# Side chains at the interface of a rubrerythrin minibinder

## The starting design and its site

The target is rubrerythrin from the Terrabacteria group, possibly a single domain of the protein.

Target sequence: MVMRRDKMYLNYYNMCTPYNQDYEINDRNSELQLDSEEIITLNQAISLIKQSIGNEKEDEMFYNVLIKQAPTNEEKEIIKSIRNDERKHNRILRRLYYEFTGQILPESTLSNNSEINMDYKSNLKLALFGELNAVAKYRKILGTMPSGNSYTLLMSIMTDELRHASKYNFLISNAK

Starting binder sequence: DDDDDDEDYRELLKLEMKALAAMRSGDKSPEGKKELRKMLKKMKKILEDIDDDDEYSEEVEKQIEKFLAQ

The predicted pose of the binder on its target:
């Protein structure tokens, strides 16, 4: 009997989704018993948020490379839409970081190495798995959030990363 | 056009953080209130110029409009 876990799912369901939704429940033991790498502290989550904010300059340079490589205006617009979402995410993360710490972080000044000289399809695959890794990162952060605004905003970021992964898959399927 | 948004985005980022800090400082002085309203008006103009359809920016615009209507 997983009475504590049932109670937690009930509270989450009542606060976040007013209707009972069918959650995909796989092997209960494997999903409900997270290893230590999946469970983090709030301080660790705040550190991950700070790290994500600090990566903005490198991300912007990477998107500029992808946009230049894209062969059609349609594909350029898809990548621009992803970049615009990531700019929104940076704004949200900086707001949350300030709300948790009282600190305003400066804009990143780190110049990136210029080593990545890969073709379009290879860069799209790198971006795809970057988005998938970000999903796992935000899932860990979400586990530390109280219900309410911070949880909702971070959920929107995590689900955007899934949307971006789907867009990158589309681009990969069209690439020569 | 869309690629020229980078300068607007960076200015928006600076203004958002300054406005958030000003709102939380509790500065009720006429000078503080005037400066905050100036920042919010500039933020609203940038959000309109970016022509970004994202829900977060739309909610920020609504909150600014409510604040300025007071």
């Amino acid at each position: 009997m997983v009475m504590r876990r049932d109670k937690m799912y009930l509270n989450y369901y009542n606060m976040c989704t007013p209707y009972n939704q069918d959650y995909e429940i796989n092997d209960r033991n494997s999903e409900l018993q997270l290893d230590s790498e999946e469970i983090i502290t709030l301080n660790q989550a705040i550190s991950l948020i700070k790290q994500s904010i600090g990566n903005e300059k490198e991300d912007e340079m990477f998107y500029n490379v992808l946009i230049k490589q894209a062969p059609t205006n349609e594909e350029k617009e898809i990548i621009k839409s992803i970049r615009n979402d990531e700019r929104k995410h940076n704004r949200i993360l900086r707001r949350l970081y300030y709300e948790f710490t009282g600190q305003i972080l400066p804009e990143s000044t780190l110049s990136n190495n210029s080593e990545i000289n890969m073709d379009y399809k290879s860069n799209l695959k790198l971006a795809l798995f970057g988005e998938l890794n970000a999903v796992a990162k935000y899932r860990k952060i979400l586990g530390t959030m109280p219900s309410g605004n911070s949880y909702t905003l971070l959920m929107s970021i995590m689900t955007d990363e899934l949307r971006h992964a789907s867009k990158y898959n589309f681009l990969i399927s069209n690439a020569k | 056009d869309d690629d020229d948004d980078d300068e607007d985005y960076r200015e928006l980022l600076k203004l958002e953080m300054k406005a958030l800090a000003a709102m939380r400082s509790g500065d009720k002085s006429p000078e503080g209130k005037k400066e905050l309203r100036k920042m919010l008006k500039k933020m609203k103009k940038i959000l309109e110029d970016i022509d970004d359809d994202d829900e977060y920016s739309e909610e920020v615009e609504k909150q600014i409009e409510k604040f300025l209507a007071q």

The 70-residue binder lays its first helix along a target helix rich in basic residues, including R87, K88, R91, R94 and R95. The binder's Y9, L12, L13 and E16 gather around the target's R91, while M17, L20 and R24 extend the interface toward the target's Y98 and I104. From the third helix, the binder's Y56 reaches the target's K88, R91, I92, R95 and L153.

All structures and changes in binding described here are computational predictions, not measurements. Each design is built from, and compared with, the best one so far, called the reference.

## The first helix and the target's arginines

Design 1 combines D6N, L12K, M17E and L20I. In the starting binder, D6 forms a salt bridge with the target's R87 but also lies near its like-charged E60. L12 rests against the target's R91, M17 against R94 and I104, and L20 against Y98. Predicted affinity decreases sharply, and the model cannot place the binder reliably, so there are no new contacts to read. Putting charges at two nonpolar contact positions is a plausible cause, especially a lysine beside an arginine, but the four swaps cannot be separated.

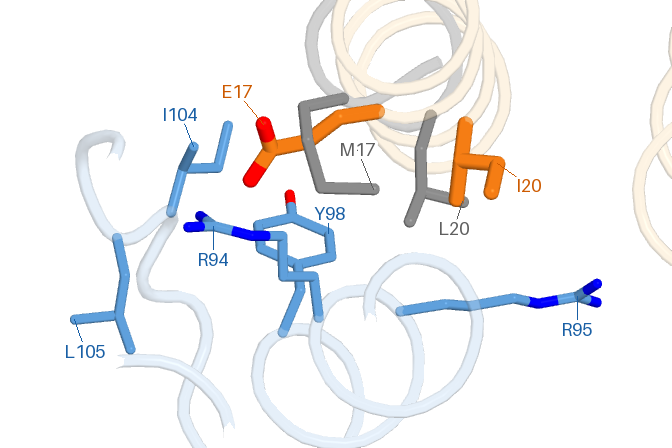
M17E and L20I, laid onto the earlier pose near the target's R94, R95, Y98 and I104, with old side chains gray, new ones orange and target residues blue. Each close-up shows one of several predicted models, with close polar atoms joined by dashes; the text counts only contacts that most of the models share.

Design 2 carries Y9N, R10Y, E16D and R24K. The binder's Y9 lies against the target's R87 and R91 and hydrogen-bonds to N90. R10 forms salt bridges with the target's E56 and E107, close to the like charge of K57. E16 pairs with the target's R91, and R24 touches Y98 and E99. The result is a large decrease in predicted affinity. The pose shifts: N9 keeps only the target's R87, Y10 hydrogen-bonds to K57, D16 pairs with R95, and K24 keeps only Y98. The binder's S57 also loses its hydrogen bond to the target's R91. The loss probably reflects, in part, so many partners leaving that arginine at once.

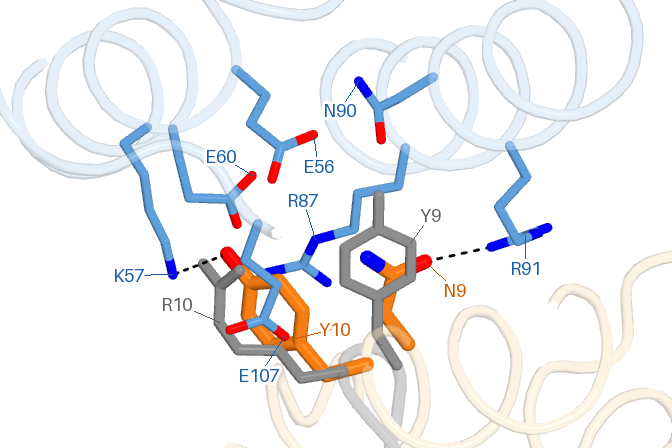
Y9N and R10Y with the target's E56, K57, R87, N90, R91 and E107.

## The surface around the target's Y98

Design 3 makes the single swap A21V, at a first-helix alanine that only grazes the target's Y98 and I104. Predicted affinity increases, and this design becomes the reference. The valine now sits against both target residues. Its extra methyl groups likely fill space beside the aromatic ring and the isoleucine, burying nonpolar surface that alanine is too short to cover.

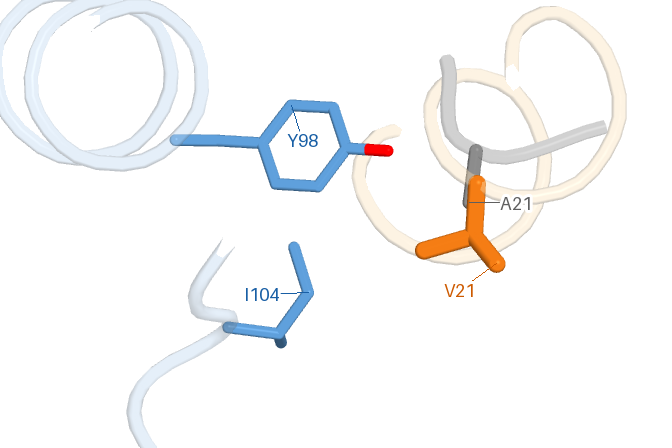
A21V beside the target's Y98 and I104.

Design 4 introduces M23L, at a first-helix position that has no consistent contact with the target. Predicted affinity is essentially unchanged, and the reference stays. The leucine is also out of reach of the target, as fits a conservative swap away from the interface. Elsewhere, the binder's M17 replaces L20 against the target's Y98, and D54 gains a salt bridge with the target's R91, without evident benefit.

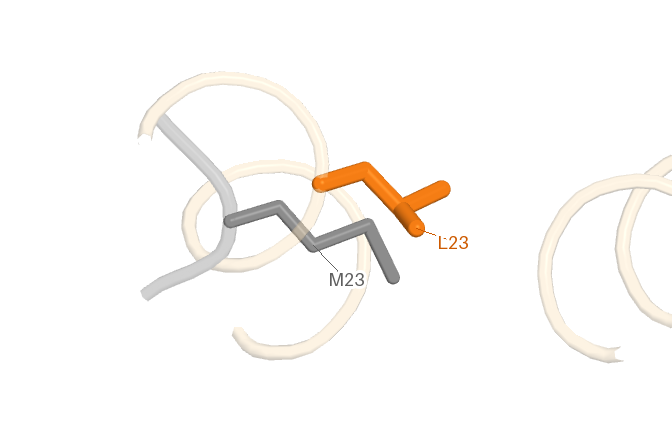
M23L, with no target residue near enough to draw.

Design 5 brings together Y9D, V21W, D51S and Q63E. The binder's Y9 contacts the target's R87, N90 and R91, and V21 contacts Y98 and I104. D51, in a loop, stays clear of the target, while Q63, in the third helix, just brushes the target's R95. Predicted affinity holds level, so the swaps are not kept.

The new D9 still touches the target's R87 and forms a salt bridge with R91, while E63 forms one with R95. W21 retains the target's Y98 but not I104, and S51 remains out of contact. The binder's D2 and D52 gain polar contacts with the target's R83 and N84, respectively, and M17 again takes over from L20 at the target's Y98. New charge pairs may be offsetting lost packing.

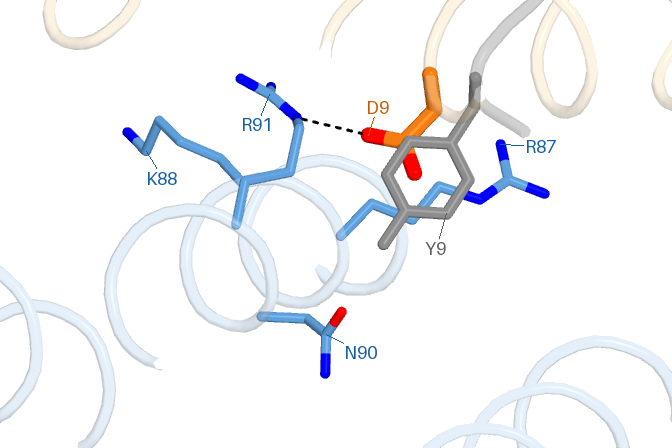
Y9D among the target's R87, K88, N90 and R91.

Design 6 contains D3E, D5R, L20N and D52M. The binder's three loop aspartates make only glancing contact, D3 with the target's R83, D5 with R87 and D52 with N84. L20 lies against the target's R95 and Y98. Predicted affinity decreases steeply. None of the new loop residues holds a contact, N20 only skims the target's R95, and V21 loses the target's I104. A polar side chain at position 20 may weaken the nonpolar patch, and the loops also become less negative near a positive surface. Either could contribute.

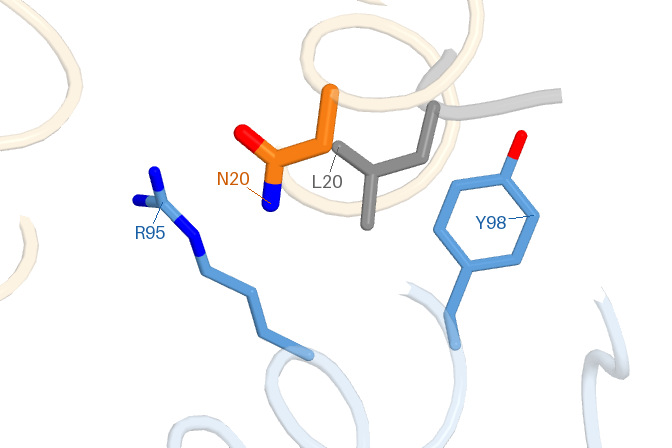
L20N next to the target's R95 and Y98.

## The rim and outer positions

Design 7 has one swap, K66A, at a third-helix lysine that does not engage the target. There is no appreciable change in predicted affinity, and the reference is retained. The alanine makes no target contact either, although the binder's E16 gains some packing against the target's R91. This lysine appears dispensable.

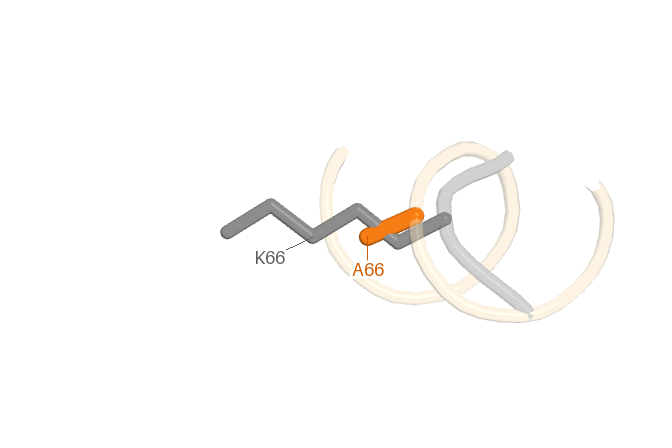
K66A, with no target residue close enough to show.

Design 8 joins D6L and L40F with M23L and K66A. Of the old binder residues, only D6 meets the target, pairing with R87 while lying near the negative E60. M23, K66 and the second-helix L40 make no lasting contact. Predicted affinity increases, and all four swaps pass into the new reference.

L6 rests against the target's R87, while the other three positions remain off the interface. The binder's D52 gains a salt bridge with the target's R91, Q63 hydrogen-bonds to R95, and M17 displaces L20 at Y98. Because M23L and K66A are each neutral alone, D6L and L40F are the likelier contributors, though neither is isolated. Leucine could relieve repulsion from the target's E60 while covering the arginine's hydrocarbon stem, and phenylalanine might alter the binder's internal packing.

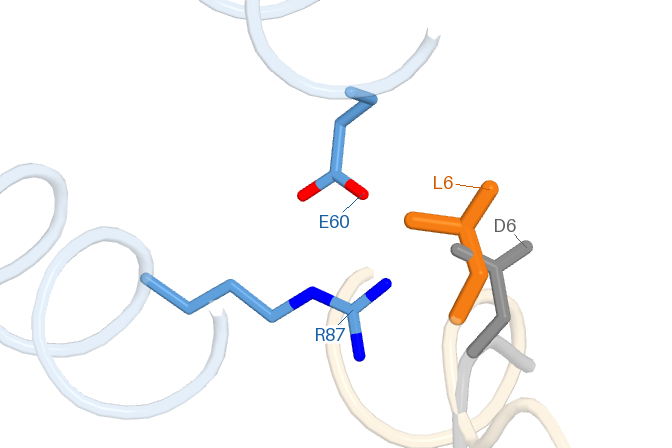
D6L with the target's E60 and R87.

Design 9 makes the swap R10H. In the current reference, the binder's R10 sits near the target's like-charged K57 and no longer shows its original salt bridges. Predicted affinity stays about the same, and arginine is kept. The histidine hydrogen-bonds to the target's E56 and touches E107. The binder's D54 gains a salt bridge with the target's R91, while L6 slips off R87. This mixed-charge edge of the site seems to accept either residue.

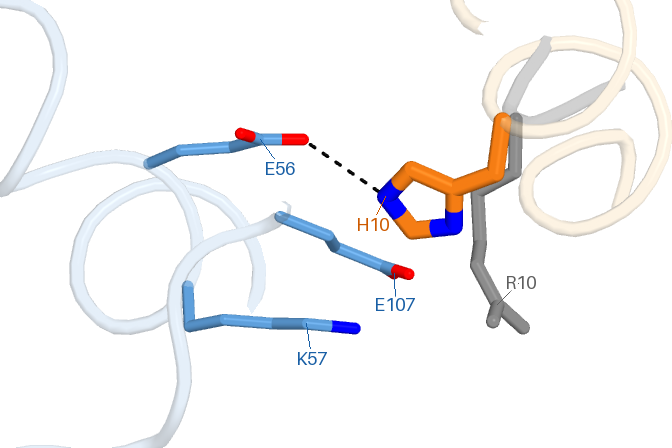
R10H near the target's E56, K57 and E107.

Design 10 introduces K62A, at another third-helix lysine with no regular target partner. The swap leaves predicted affinity level and is not adopted. The alanine is likewise out of contact. The salt bridge from the binder's D52 to the target's R91 disappears, which suggests that this pair adds little.

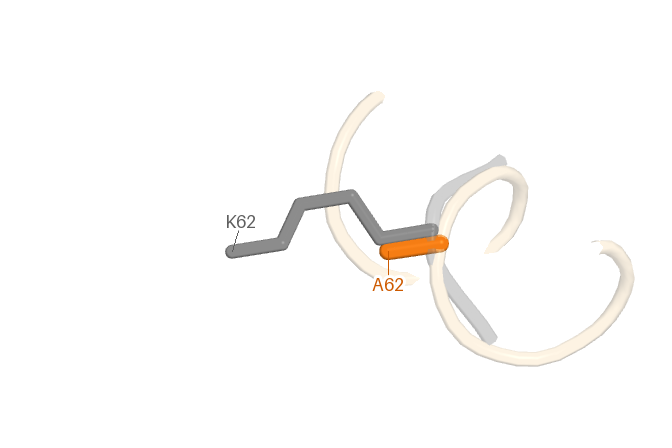
K62A, with no target residue within drawing range.

## The central contacts and their surroundings

Design 11 carries L13V, shortening a binder leucine that lies against the target's R91 and R94. Predicted affinity is little changed, and leucine stays in the reference. The valine only lightly touches the two arginines, and the binder's L6 and D52 lose their contacts with the target's R87 and R91, respectively. A smaller nonpolar residue is apparently enough here, even with looser packing.

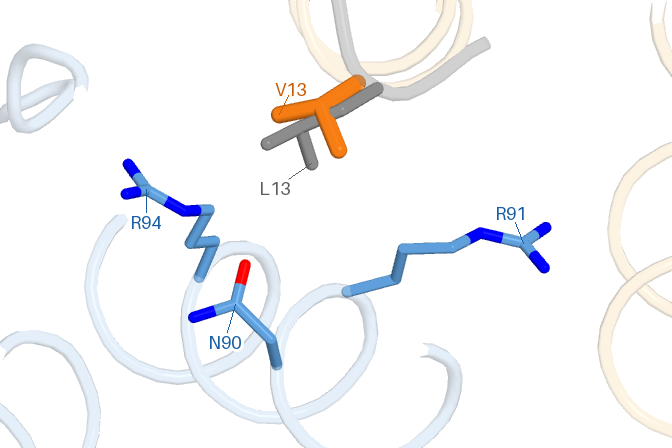
L13V beside the target's N90, R91 and R94.

Design 12 combines D5N, L13Y, D54Q and V60A. The binder's L13 contacts the target's R91 and R94, and the loop residue D54 lies against K88 and forms a salt bridge with it. D5 and the third-helix V60 merely graze the target's R87 and R95, respectively. A large decrease in predicted affinity follows.

Y13 leaves the target's R91, lies against R94, and hydrogen-bonds to both R94 and the L105 backbone. Q54 loses the target's K88, while N5 and A60 remain marginal. The binder's M17 moves from the target's R94 to R95, and R24 and Q63 lose their hydrogen bonds to the target's Y98 backbone and R95. The bulky tyrosine may disturb the seating of the helix, but the lost salt bridge could matter as well.

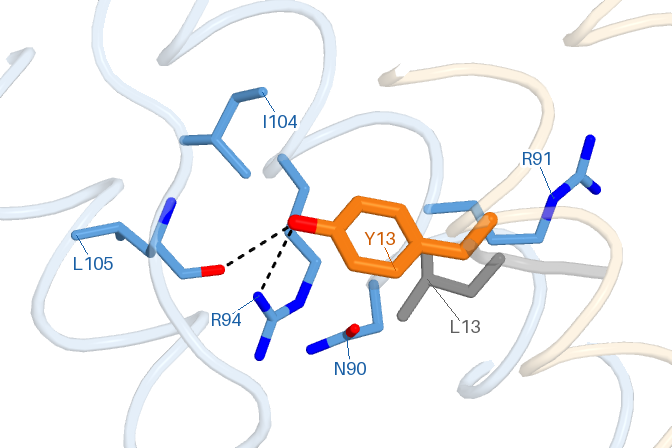
L13Y with the target's N90, R91, R94, I104 and L105.

Design 13 has the swap F67Y, at a third-helix position that lacks a stable target contact. Predicted affinity neither increases nor decreases appreciably, so the reference stands. The added hydroxyl finds no target partner. The binder's D52 again loses its salt bridge with the target's R91 at no apparent cost.

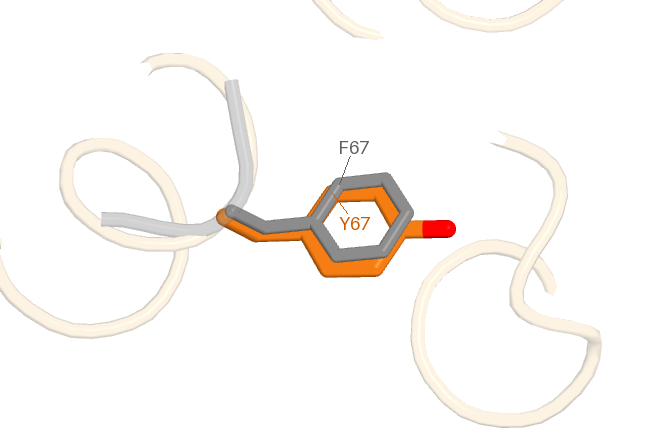
F67Y, with no target residue near enough to include.

Design 14 introduces Y56W. In the reference, this binder tyrosine nestles among the target's K88, R91, I92, R95 and L153. Predicted affinity decreases greatly. The tryptophan keeps the target's R91, I92 and R95 but loses K88 and L153. The binder's D52 and Q63 lose their polar contacts, although L20 regains the target's Y98. The site probably depends on the shape of tyrosine, and the broader double ring does not seat in the same way.

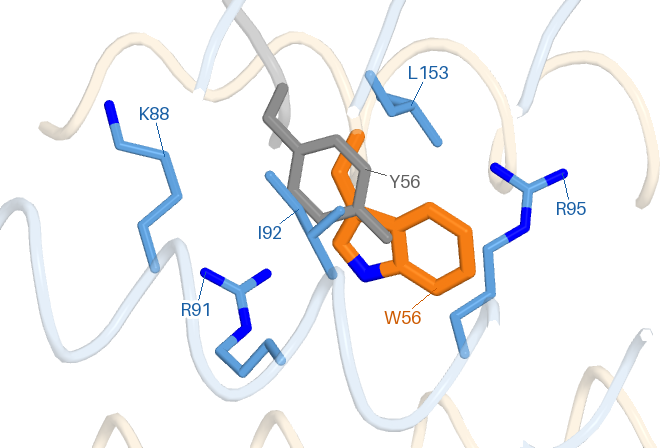
Y56W among the target's K88, R91, I92, R95 and L153.

Design 15 groups L6K, K14N, Y56D and Q63D. The binder's L6 rests on the target's R87, and K14 is only just in reach of E107. Y56 occupies the site just described, and Q63 hydrogen-bonds to the target's R95. Predicted affinity decreases by a wide margin, and no dependable binding mode emerges. Aspartate is too short and polar to reproduce the tyrosine's packing, which makes Y56D a likely contributor. The lysine introduced near the target's R87 may add repulsion.

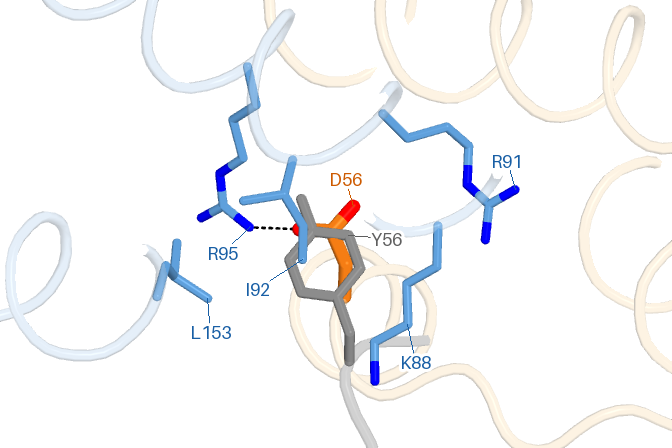
Y56D with the target's K88, R91, I92, R95 and L153.

Design 16 makes the single swap L13D, at the binder leucine flanked by the target's R91 and R94. It brings a marked decrease in predicted affinity. The aspartate touches the target's R91 and even forms a salt bridge with R94, while the binder's Q63 loses its hydrogen bond to the target's R95. Since valine is tolerated, reduced size is unlikely to explain the result. More probably, pulling a charged group out of water costs more than the salt bridge returns.

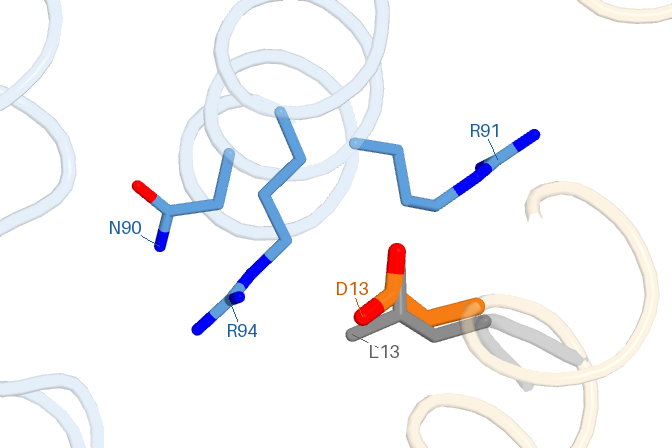
L13D next to the target's N90, R91 and R94.

## The amino terminus and the face of the first helix

Design 17 carries D1N, at the binder's first residue, which has no persistent contact with the target. Predicted affinity is effectively the same, and the swap is left out. The asparagine also stays free of the target, so this terminal charge seems unimportant.

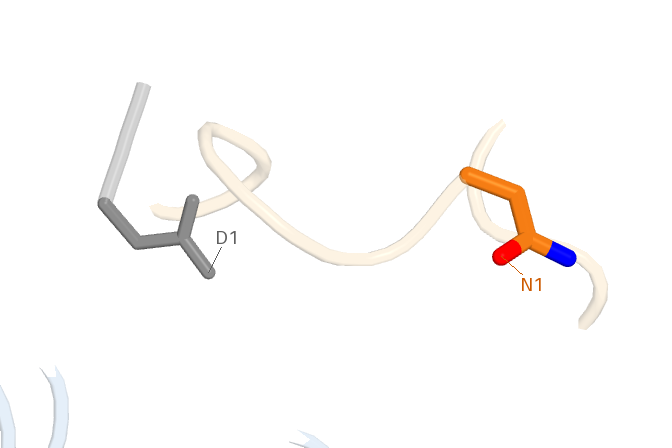
D1N, with the old binder laid onto the new pose and no target residue close enough to draw.

Design 18 combines L6F, E16F, L20E and Q63A. The binder's L6 lies against the target's R87, and E16 lies along R91 and forms a salt bridge with it. L20 and Q63 both contact the target's R95. Predicted affinity decreases substantially, and the binder adopts a different pose. F6 now meets the target's K125, F129 and I172, F16 meets L162 and R163, E20 pairs with R163, and A63 touches M158. These contacts belong to another surface and say little about each swap at the original site. The altered pattern of charged and nonpolar residues presumably no longer matches that site.

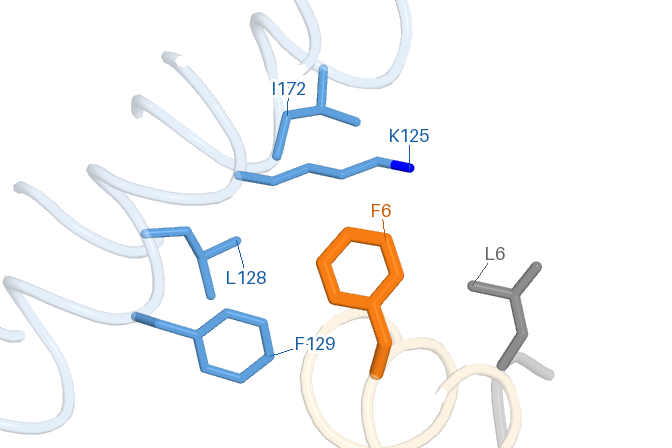
L6F with the target's K125, L128, F129 and I172, with the old binder laid onto the new pose.

## What the target favors

The best design overall is design 8, which differs from the start by D6L, A21V, M23L, L40F and K66A. Its predicted affinity is far higher than that of the starting binder, and its interface is modelled with confidence.

Final binder sequence: DDDDDLEDYRELLKLEMKALVALRSGDKSPEGKKELRKMFKKMKKILEDIDDDDEYSEEVEKQIEAFLAQ

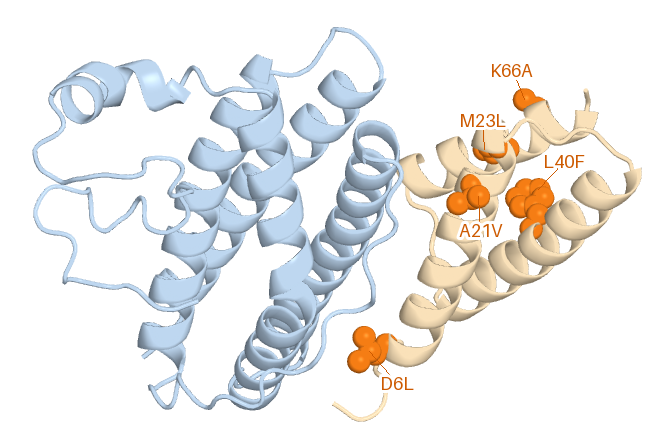
The whole final complex, with the target pale blue, the binder pale orange and the side chains that differ from the start as orange spheres.

The predictions favor a binder that covers the hydrocarbon stems of the target's arginines with nonpolar side chains and offers their charged ends polar partners. The target's R91 is the hub, surrounded by the binder's Y9, L12, L13, E16, Y56 and S57. Single swaps give the clearest guidance: tyrosine rather than tryptophan at binder position 56, leucine or valine rather than aspartate at 13, and valine rather than alanine at 21, facing the target's Y98 and I104.

Combined swaps suggest, less firmly, keeping binder positions 12, 17 and 20 nonpolar and retaining acids at 16 and 54 for the target's R91 and K88. Leucine at 6 and phenylalanine at 40 are favored as part of a set. Binder positions 1, 10, 23, 62, 66 and 67 tolerate the swaps tried, and position 9 accepts aspartate in one combination. The main things to avoid are charge in the nonpolar center and poorly fitting bulk at position 56. Even on this basic surface, an added salt bridge does not by itself increase predicted affinity.